# Reading a nanobody interface on a sigma factor protein

The starting design was a 119-residue nanobody (VHH) seated on a largely helical surface of its target, an RNA polymerase sigma factor 70 region 4 type 2 domain-containing protein from Flavobacteriia. All structures and binding outcomes here were computed, not measured. Numbering runs sequentially along each chain, without an antibody scheme.

Target: MSNKKKKEFMSLYKPVHTHFERFCKARAYGEMDFKDLMQETIVVAFEKLDELKNKETFLHFLFGISVRILSNSNKKRREAQWSDSFEKRSSDFPDTDKKLEIEDLYKALGQLPEQQREALILFEISGFSIKEIAVIQESGEDAVKKRLSRGRQELAQIITRQDSLVTN

Starting binder: QVQLVESGGGMVQPGGSLRLSCAASGFTFDEYNMSWVRRAPGKGPEWVSWIAGFGLYKLYADSVKGRFTISRDNAKNTLYLQMNSLKPEDTALYYCARGNSYRGDFDYWGQGTQVTVSS

Co-folded model of the target and the binder:
Amino acid sequence: MSNKKKKEFMSLYKPVHTHFERFCKARAYGEMDFKDLMQETIVVAFEKLDELKNKETFLHFLFGISVRILSNSNKKRREAQWSDSFEKRSSDFPDTDKKLEIEDLYKALGQLPEQQREALILFEISGFSIKEIAVIQESGEDAVKKRLSRGRQELAQIITRQDSLVTN
Amino acid sequence: QVQLVESGGGMVQPGGSLRLSCAASGFTFDEYNMSWVRRAPGKGPEWVSWIAGFGLYKLYADSVKGRFTISRDNAKNTLYLQMNSLKPEDTALYYCARGNSYRGDFDYWGQGTQVTVSS
Repeated sequence: MSNKKKKEFMSLYKPVHTHFERFCKARAYGEMDFKDLMQETIVVAFEKLDELKNKETFLHFLFGISVRILSNSNKKRREAQWSDSFEKRSSDFPDTDKKLEIEDLYKALGQLPEQQREALILFEISGFSIKEIAVIQESGEDAVKKRLSRGRQELAQIITRQDSLVTN
Repeated sequence: QVQLVESGGGMVQPGGSLRLSCAASGFTFDEYNMSWVRRAPGKGPEWVSWIAGFGLYKLYADSVKGRFTISRDNAKNTLYLQMNSLKPEDTALYYCARGNSYRGDFDYWGQGTQVTVSS
């Protein structure tokens, strides 16, 4: 029975692992170790697997859990002060040049309103369609399109402000 | 109607370069992630490269990493593939594909453009 549940979980998880990992790397940056977010999400998702209504929404199920874990983690960090986990997370990427470029993108994404940030990460980094994002965010497709458009505009402004500060 | 029209293929010697283009019409281009897929003679489709809707993130198959560069111009509704240091094993029919899902499902494909690398 436990062995059958493990087999079912892995069959659901394996196809989405790469997309889930990319999401966690971007979304947890500067807040939590992405490997810890993944592990905690997987543990909770396994324990709550019987609550999954439709297996085709398994990735949405993972994202819902991960968002709750991040929300709880941010509460605790505000109470516990700054930690070295941010520096440790920045060193987790294997390619130093790609890591530096990716870190700049993740830092800029971290300055966006949460739903815009999440939509952009799902679309640009995890490769989800607008229809899939609408399901994940429990919104209409037009609302997702607006989040993506406003998020893209805000990223451009963040990059412009960074360039202005450097050239000043 | 969704249309994807590839161009820029041809014959080239090993070590040469080609730039493929894909003209997209019939849909809002920047709302879709795009891929290049290739089919070598007698083989099934092989994913080559992927680019996000706004072009902020790009992925490459290991066999082409460092040699190929995917890009898009959303103002011109055009997807590109710059292919450098071409090898005989890059010989294939190259397709522009529109992605529909994170599982790599492609809902529309072009007719393809032939790339032939031979000495």

In the binder's CDR1, D30 formed a salt bridge with target R152, E31 lay against target I130, and N33 hydrogen-bonded to the backbone of target G127. In CDR2, W50 covered that glycine, A52, F54 and L56 gathered around target E124, and Y57 met target R22 and I125. In CDR3, Y102 rested on target H19 and L59.

Each mutant was built on and compared with the reference, the best design up to that point.

## 1. E31→W/N100→K

Grafting E31→W/N100→K onto the starting design improved its predicted grip. Binder E31 had touched only target I130, whereas the broad indole of W31 also reached K145 and L148. Binder position 100 stayed at the margin, near target S129. Extra nonpolar contact may have helped, though neither change was tested alone. This mutant became the reference.

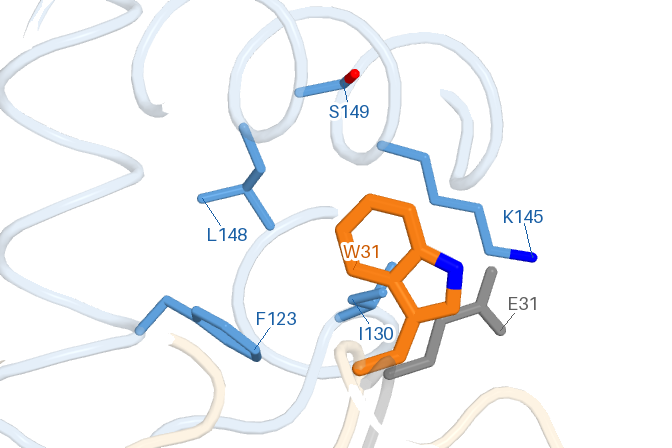
E31→W, with the old side chain in gray, the new in orange, and target residues including I130, K145 and L148 in blue. Dashes in these pictures mark polar contacts in a single prediction; the text follows the consensus of the predictions, so the two can differ.

## 2. A52→T/F54→L

With A52→T/F54→L, the modelled hold loosened sharply. Binder T52 gained a hydrogen bond to target E124, but L54 lost the phenyl ring's contacts with target L120, F123 and L148. The backbone bond from binder L56 to E124 also disappeared. Leucine probably filled this hydrophobic patch less well, and the reference stood.

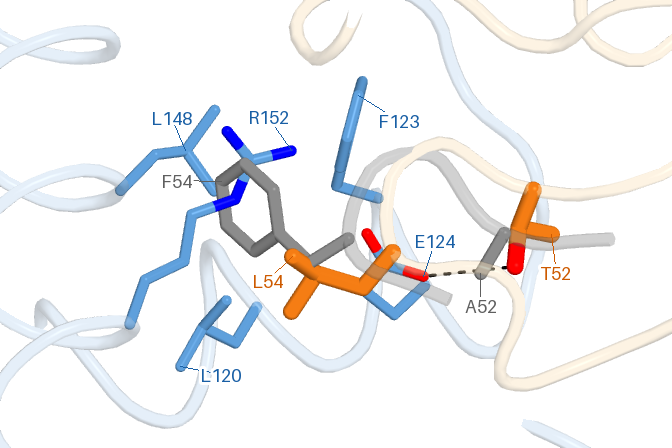
A52→T/F54→L beside target L120, F123, E124, L148 and R152.

## 3. D30→M/S101→Y

Predicted affinity following D30→M/S101→Y fell far below that of the reference. Uncharged binder M30 touched target I159 in place of the salt bridge to R152. Binder S101 had made little contact, but Y101, in a different pose, lay on target I130, K145 and L148, the surface that binder W31 had used. Either the lost charge pair or the repositioning could have been costly. Neither change was kept.

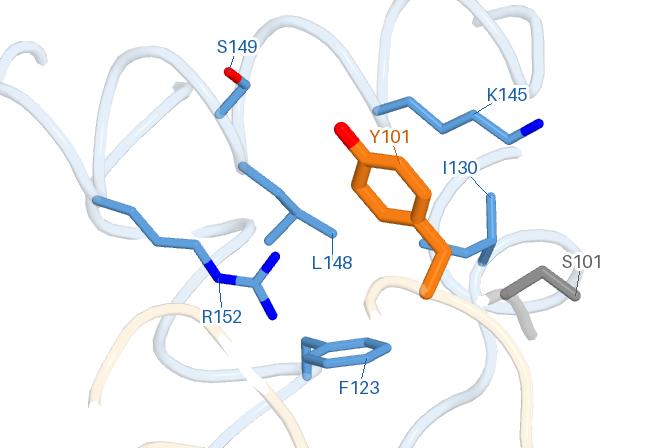
S101→Y near target I130, K145 and L148, with the old binder laid onto the new pose.

## 4. N33→H/K100→N

Introducing N33→H/K100→N strengthened the computed grip. Binder N33 had bonded to the backbone of target G127. H33 bonded to the backbones of F123, G127 and F128, and its ring lay against the first two. Binder position 100, asparagine again, remained peripheral, so histidine's fit to this exposed backbone seemed the likelier cause. Both changes entered the reference.

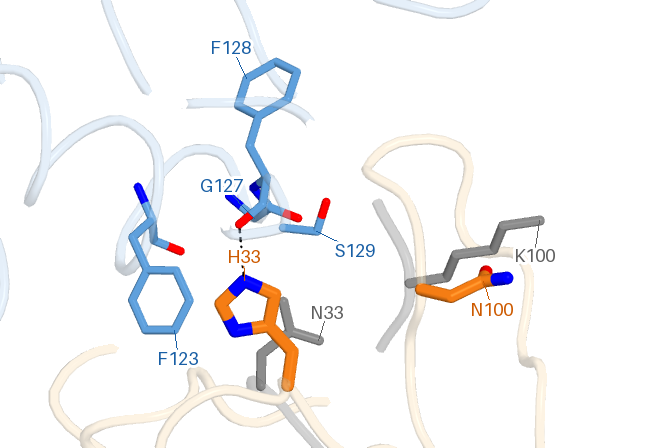
N33→H/K100→N with target F123, G127, F128 and S129.

## 5. D30→E/W31→G

With D30→E/W31→G, the predicted hold tightened. Binder E30 kept the salt bridge to target R152 using a longer side chain, while G31 gave up the tryptophan's packing and only grazed target F123 and I130. Binder H33 lost its bond to target G127. In CDR3, however, Y102 gained target P15 and E132, and R103 also reached P15. A longer acid or a more flexible CDR1 may have let CDR3 settle closer. This mutant became the reference.

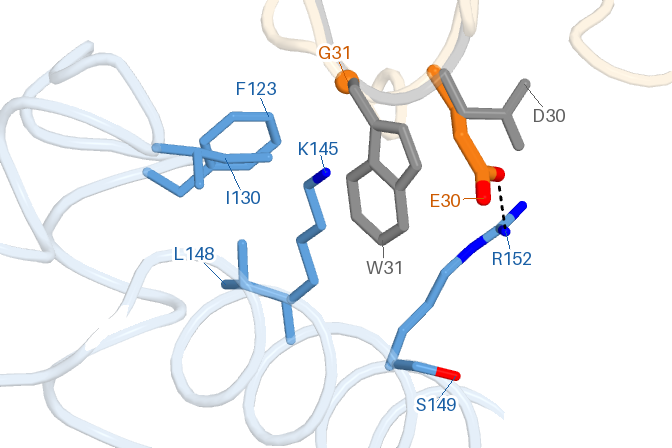
D30→E/W31→G near target I130, K145, L148 and R152.

## 6. L59→Q/Y102→N

Expected affinity dropped steeply following L59→Q/Y102→N. Binder position 59 merely brushed target R22 before and after. Binder N102 retained backbone bonds to target H19 and E132 but lost the tyrosine's packing against target P15, V16, L59 and E132. A small amide probably covered too little of this surface. The reference was retained.

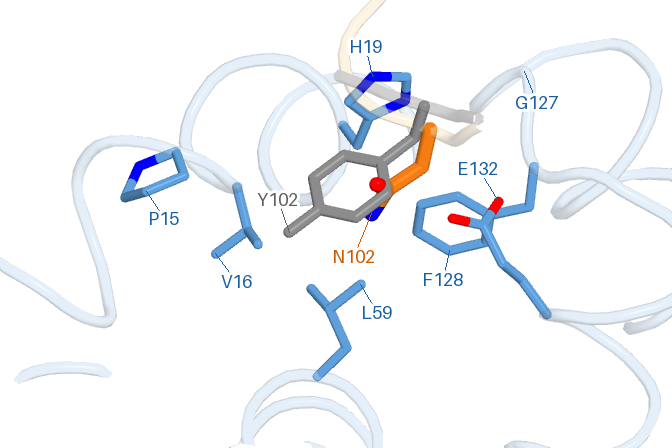
Y102→N among target P15, V16, H19, L59, F128 and E132.

## 7. G53→Y/F54→E

Grafting G53→Y/F54→E onto the reference greatly weakened its predicted grip, and the pair was dropped. No reliable pose emerged, leaving only the old contacts to reason from. Binder E54 would put a charge among target L120, F123 and L148, close to the acidic E124. Tyrosine at binder position 53 might also crowd target F123 and E124.

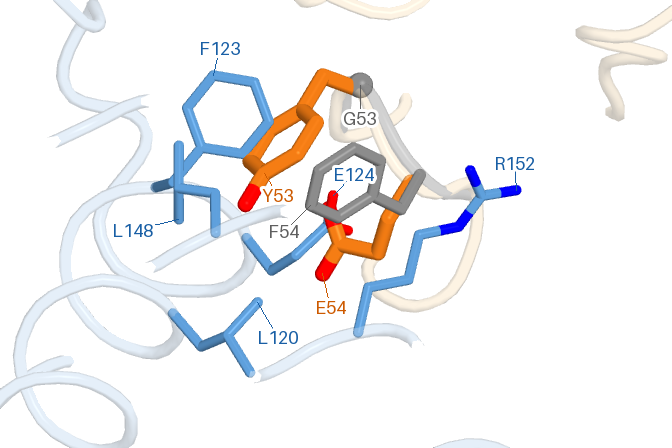
G53→Y/F54→E laid onto the earlier pose, beside target L120, F123, E124 and L148.

## 8. H33→L/Y57→R

With H33→L/Y57→R, the computed hold became much looser, and the binder could not be placed with confidence. Leucine cannot make the side-chain hydrogen bonds that tied binder H33 to the target backbone. Arginine at binder position 57 would bring a like charge toward target R22 and remove a ring from target I102 and I125. Either could have hurt, and neither was kept.

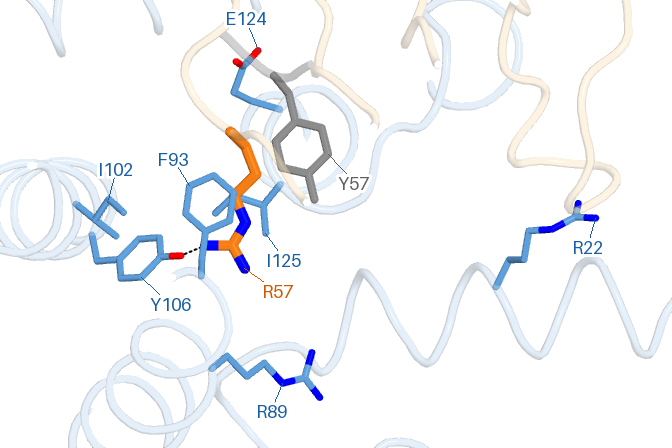
Y57→R with target residues including R22, I102 and I125.

## 9. Y102→I/R103→Y

Modelled affinity decreased following Y102→I/R103→Y. Binder I102 preserved the backbone bonds and most of the tyrosine's packing, losing target P15. Binder Y103 touched that proline, as arginine had, and added target V16. So similar a set of contacts did not readily explain the decline. The reference stood.

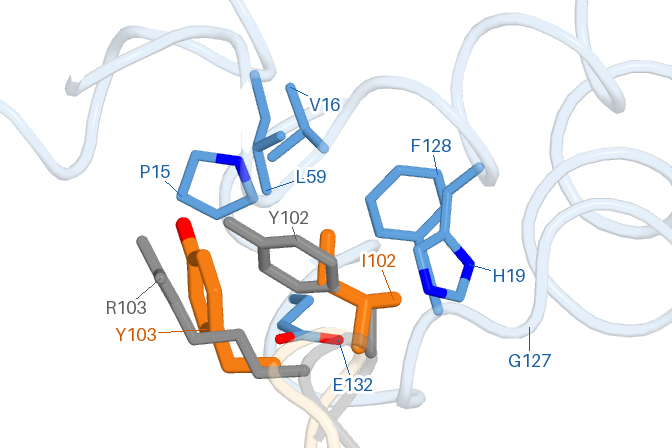
Y102→I/R103→Y against target P15, V16, H19 and F128.

## 10. H33→E/G53→H

Adding H33→E/G53→H severely loosened the predicted grip and left the pose uncertain. A carboxylate cannot donate hydrogen bonds to backbone carbonyls, so binder E33 was probably a poor partner for target F123 and F128. Binder H53 also needed room where glycine had just skimmed target F123 and E124. Both changes were set aside.

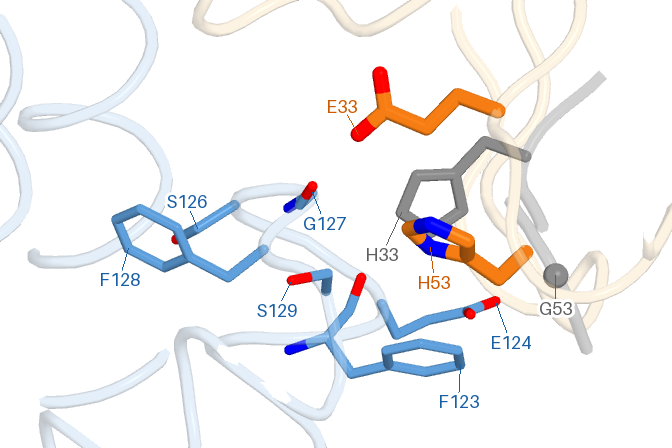
H33→E/G53→H near target F123, E124, G127 and F128.

## 11. A52→Y/L59→Q

With A52→Y/L59→Q, the expected hold weakened greatly, and no dependable pose was found. Binder A52 had placed only a methyl group against target E124, so tyrosine may not have fitted. Binder L59 had scarcely met target R22, but L59→Q also featured in mutant 6 and could not be assumed harmless. The reference was unchanged.

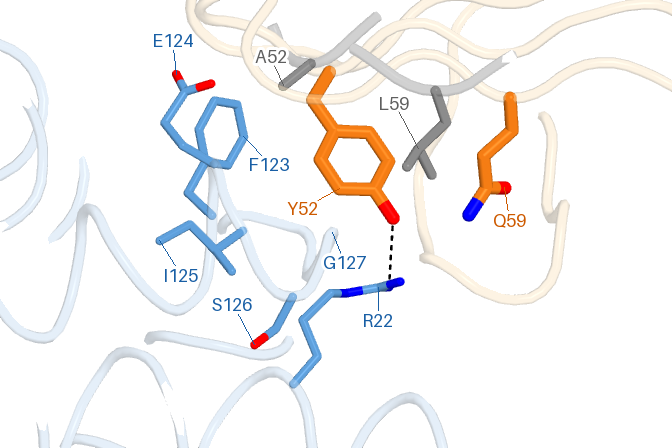
A52→Y/L59→Q with target R22, E124 and I125.

## 12. Y57→L/Y102→F

Computed affinity fell sharply following Y57→L/Y102→F, and the pose shifted. Binder L57 kept target I125 but lost R22 and I102. Binder F102 packed only against target H19 and G127, exchanging its earlier backbone bonds for one to G127, and binder R103 left target P15. The tyrosines may have helped set the binder's orientation, and both stayed in the reference.

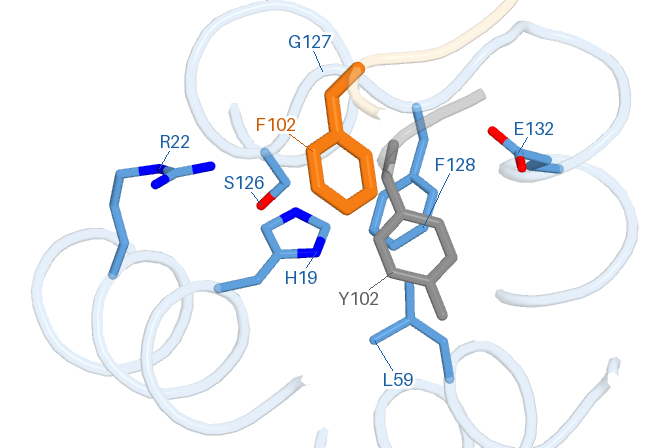
Y102→F near target H19, G127, F128 and E132.

## 13. H33→Y/Y57→N

Placing H33→Y/Y57→N on the reference left a far weaker predicted grip, with no trustworthy pose. Binder Y33 may have been too large for histidine's place beside target F123 and G127, while binder N57 may have been too small and polar to cover target I102 and I125. Neither was carried forward.

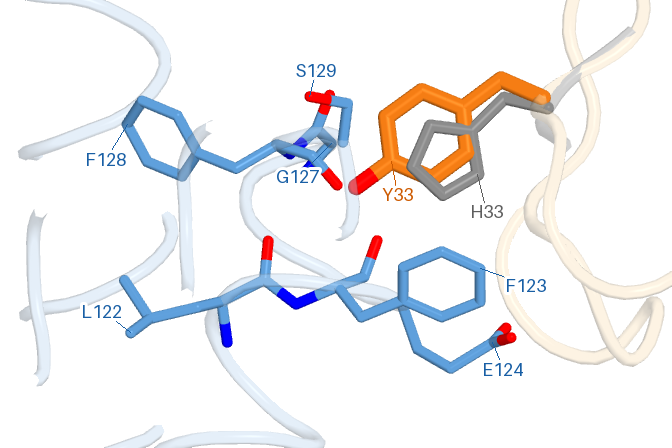
H33→Y laid onto the earlier pose, beside target F123, G127 and F128.

## 14. G31→V/Y102→W

With G31→V/Y102→W, the modelled hold slackened greatly. Binder V31 picked up packing on target I130, and W102 added a hydrogen bond to target E132. However, W102 lacked the tyrosine's packing on target P15 and E132, and binder R103 also lost P15. These losses may have outweighed the gains, or valine may have constrained CDR1. The pair was discarded.

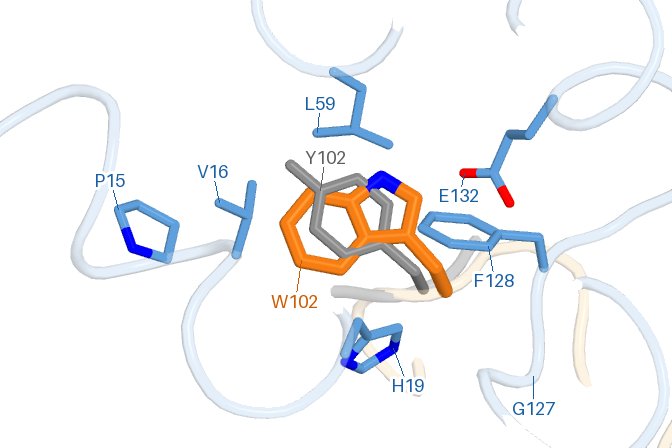
Y102→W among target P15, H19, F128 and E132.

## 15. N100→D/Y102→F

Predicted affinity following N100→D/Y102→F was far lower. Binder F102 kept most of the tyrosine's contacts, but both it and binder R103 lost target P15. Binder D100 no longer grazed target E132, possibly because the two acids repelled each other. The effects of the added charge and the missing hydroxyl could not be separated, and the reference stood.

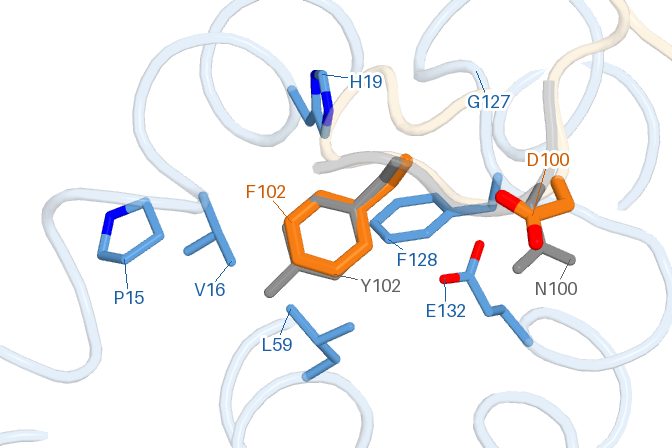
N100→D/Y102→F with target P15, H19, F128 and E132.

## 16. L56→Y/R103→Q

Grafting L56→Y/R103→Q onto the reference sharply reduced its computed grip. Binder Y56 retained leucine's contacts with target E124 and added L105, L155 and I159. Binder Q103 lost target P15 and found no lasting partner. The arginine may have mattered more than its modest contact suggested, or the larger ring may have fitted with strain. Neither change was kept.

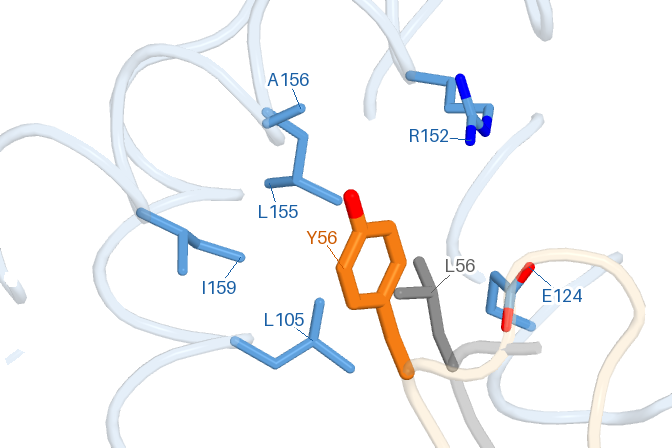
L56→Y beside target L105, E124, L155 and I159.

## 17. A52→G/L56→R

With A52→G/L56→R, the predicted hold was far looser and the pose unresolved. Binder G52 removed the methyl group that had met target E124. Binder R56 might have paired with that acid, but it would also bring charge near target L105 and L155, plausibly an unfavorable setting. The reference remained in place.

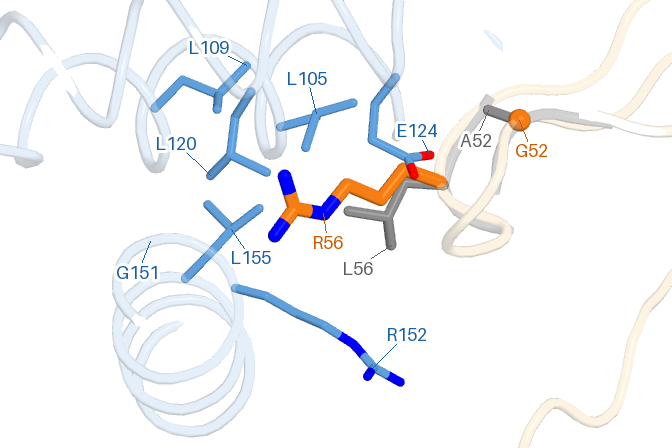
A52→G/L56→R laid onto the earlier pose, near target L105, E124 and L155.

## What the predictions favored

Mutant 5 ranked highest, with predicted binding far better than that of the start. Its net changes were D30→E/E31→G/N33→H.

Final binder: QVQLVESGGGMVQPGGSLRLSCAASGFTFEGYHMSWVRRAPGKGPEWVSWIAGFGLYKLYADSVKGRFTISRDNAKNTLYLQMNSLKPEDTALYYCARGNSYRGDFDYWGQGTQVTVSS

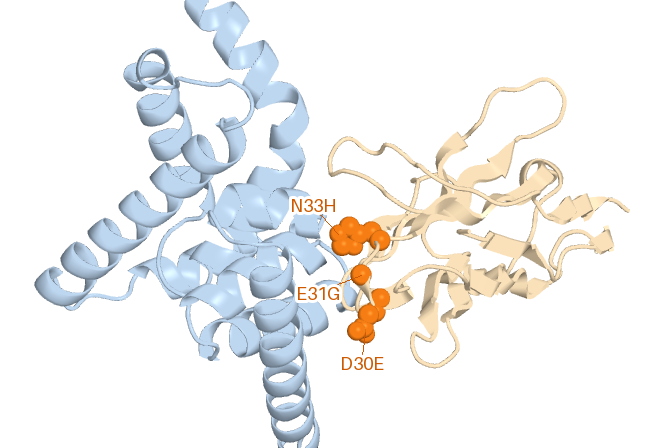
The whole final complex, with the target in pale blue, the binder in pale orange, and the side chains that differ from the start as orange spheres.

In CDR1, the predictions favored an acid at position 30 facing target R152, glycine at 31 when paired with E30, and histidine at 33 to bond with the backbone of target F123 and F128.

In CDR2, they favored small residues at 52 and 53 beside target E124, phenylalanine at 54 on the hydrophobic patch of target L120, F123 and L148, leucine at 56, and tyrosine at 57 across target R22, I102 and I125. Binder W50 covered target G127 but was never varied. In CDR3, they favored Y102 spanning target P15, V16, H19, L59, F128 and E132, with binder R103 also on P15.

The disfavored mutants added bulk at binder 52 or 53, put charge at 54, 56 or 57, removed the acid at 30, or replaced H33 or Y102. Additional contacts alone did not ensure better predicted binding. Because every mutant carried two changes, each preference at a single position remained an inference.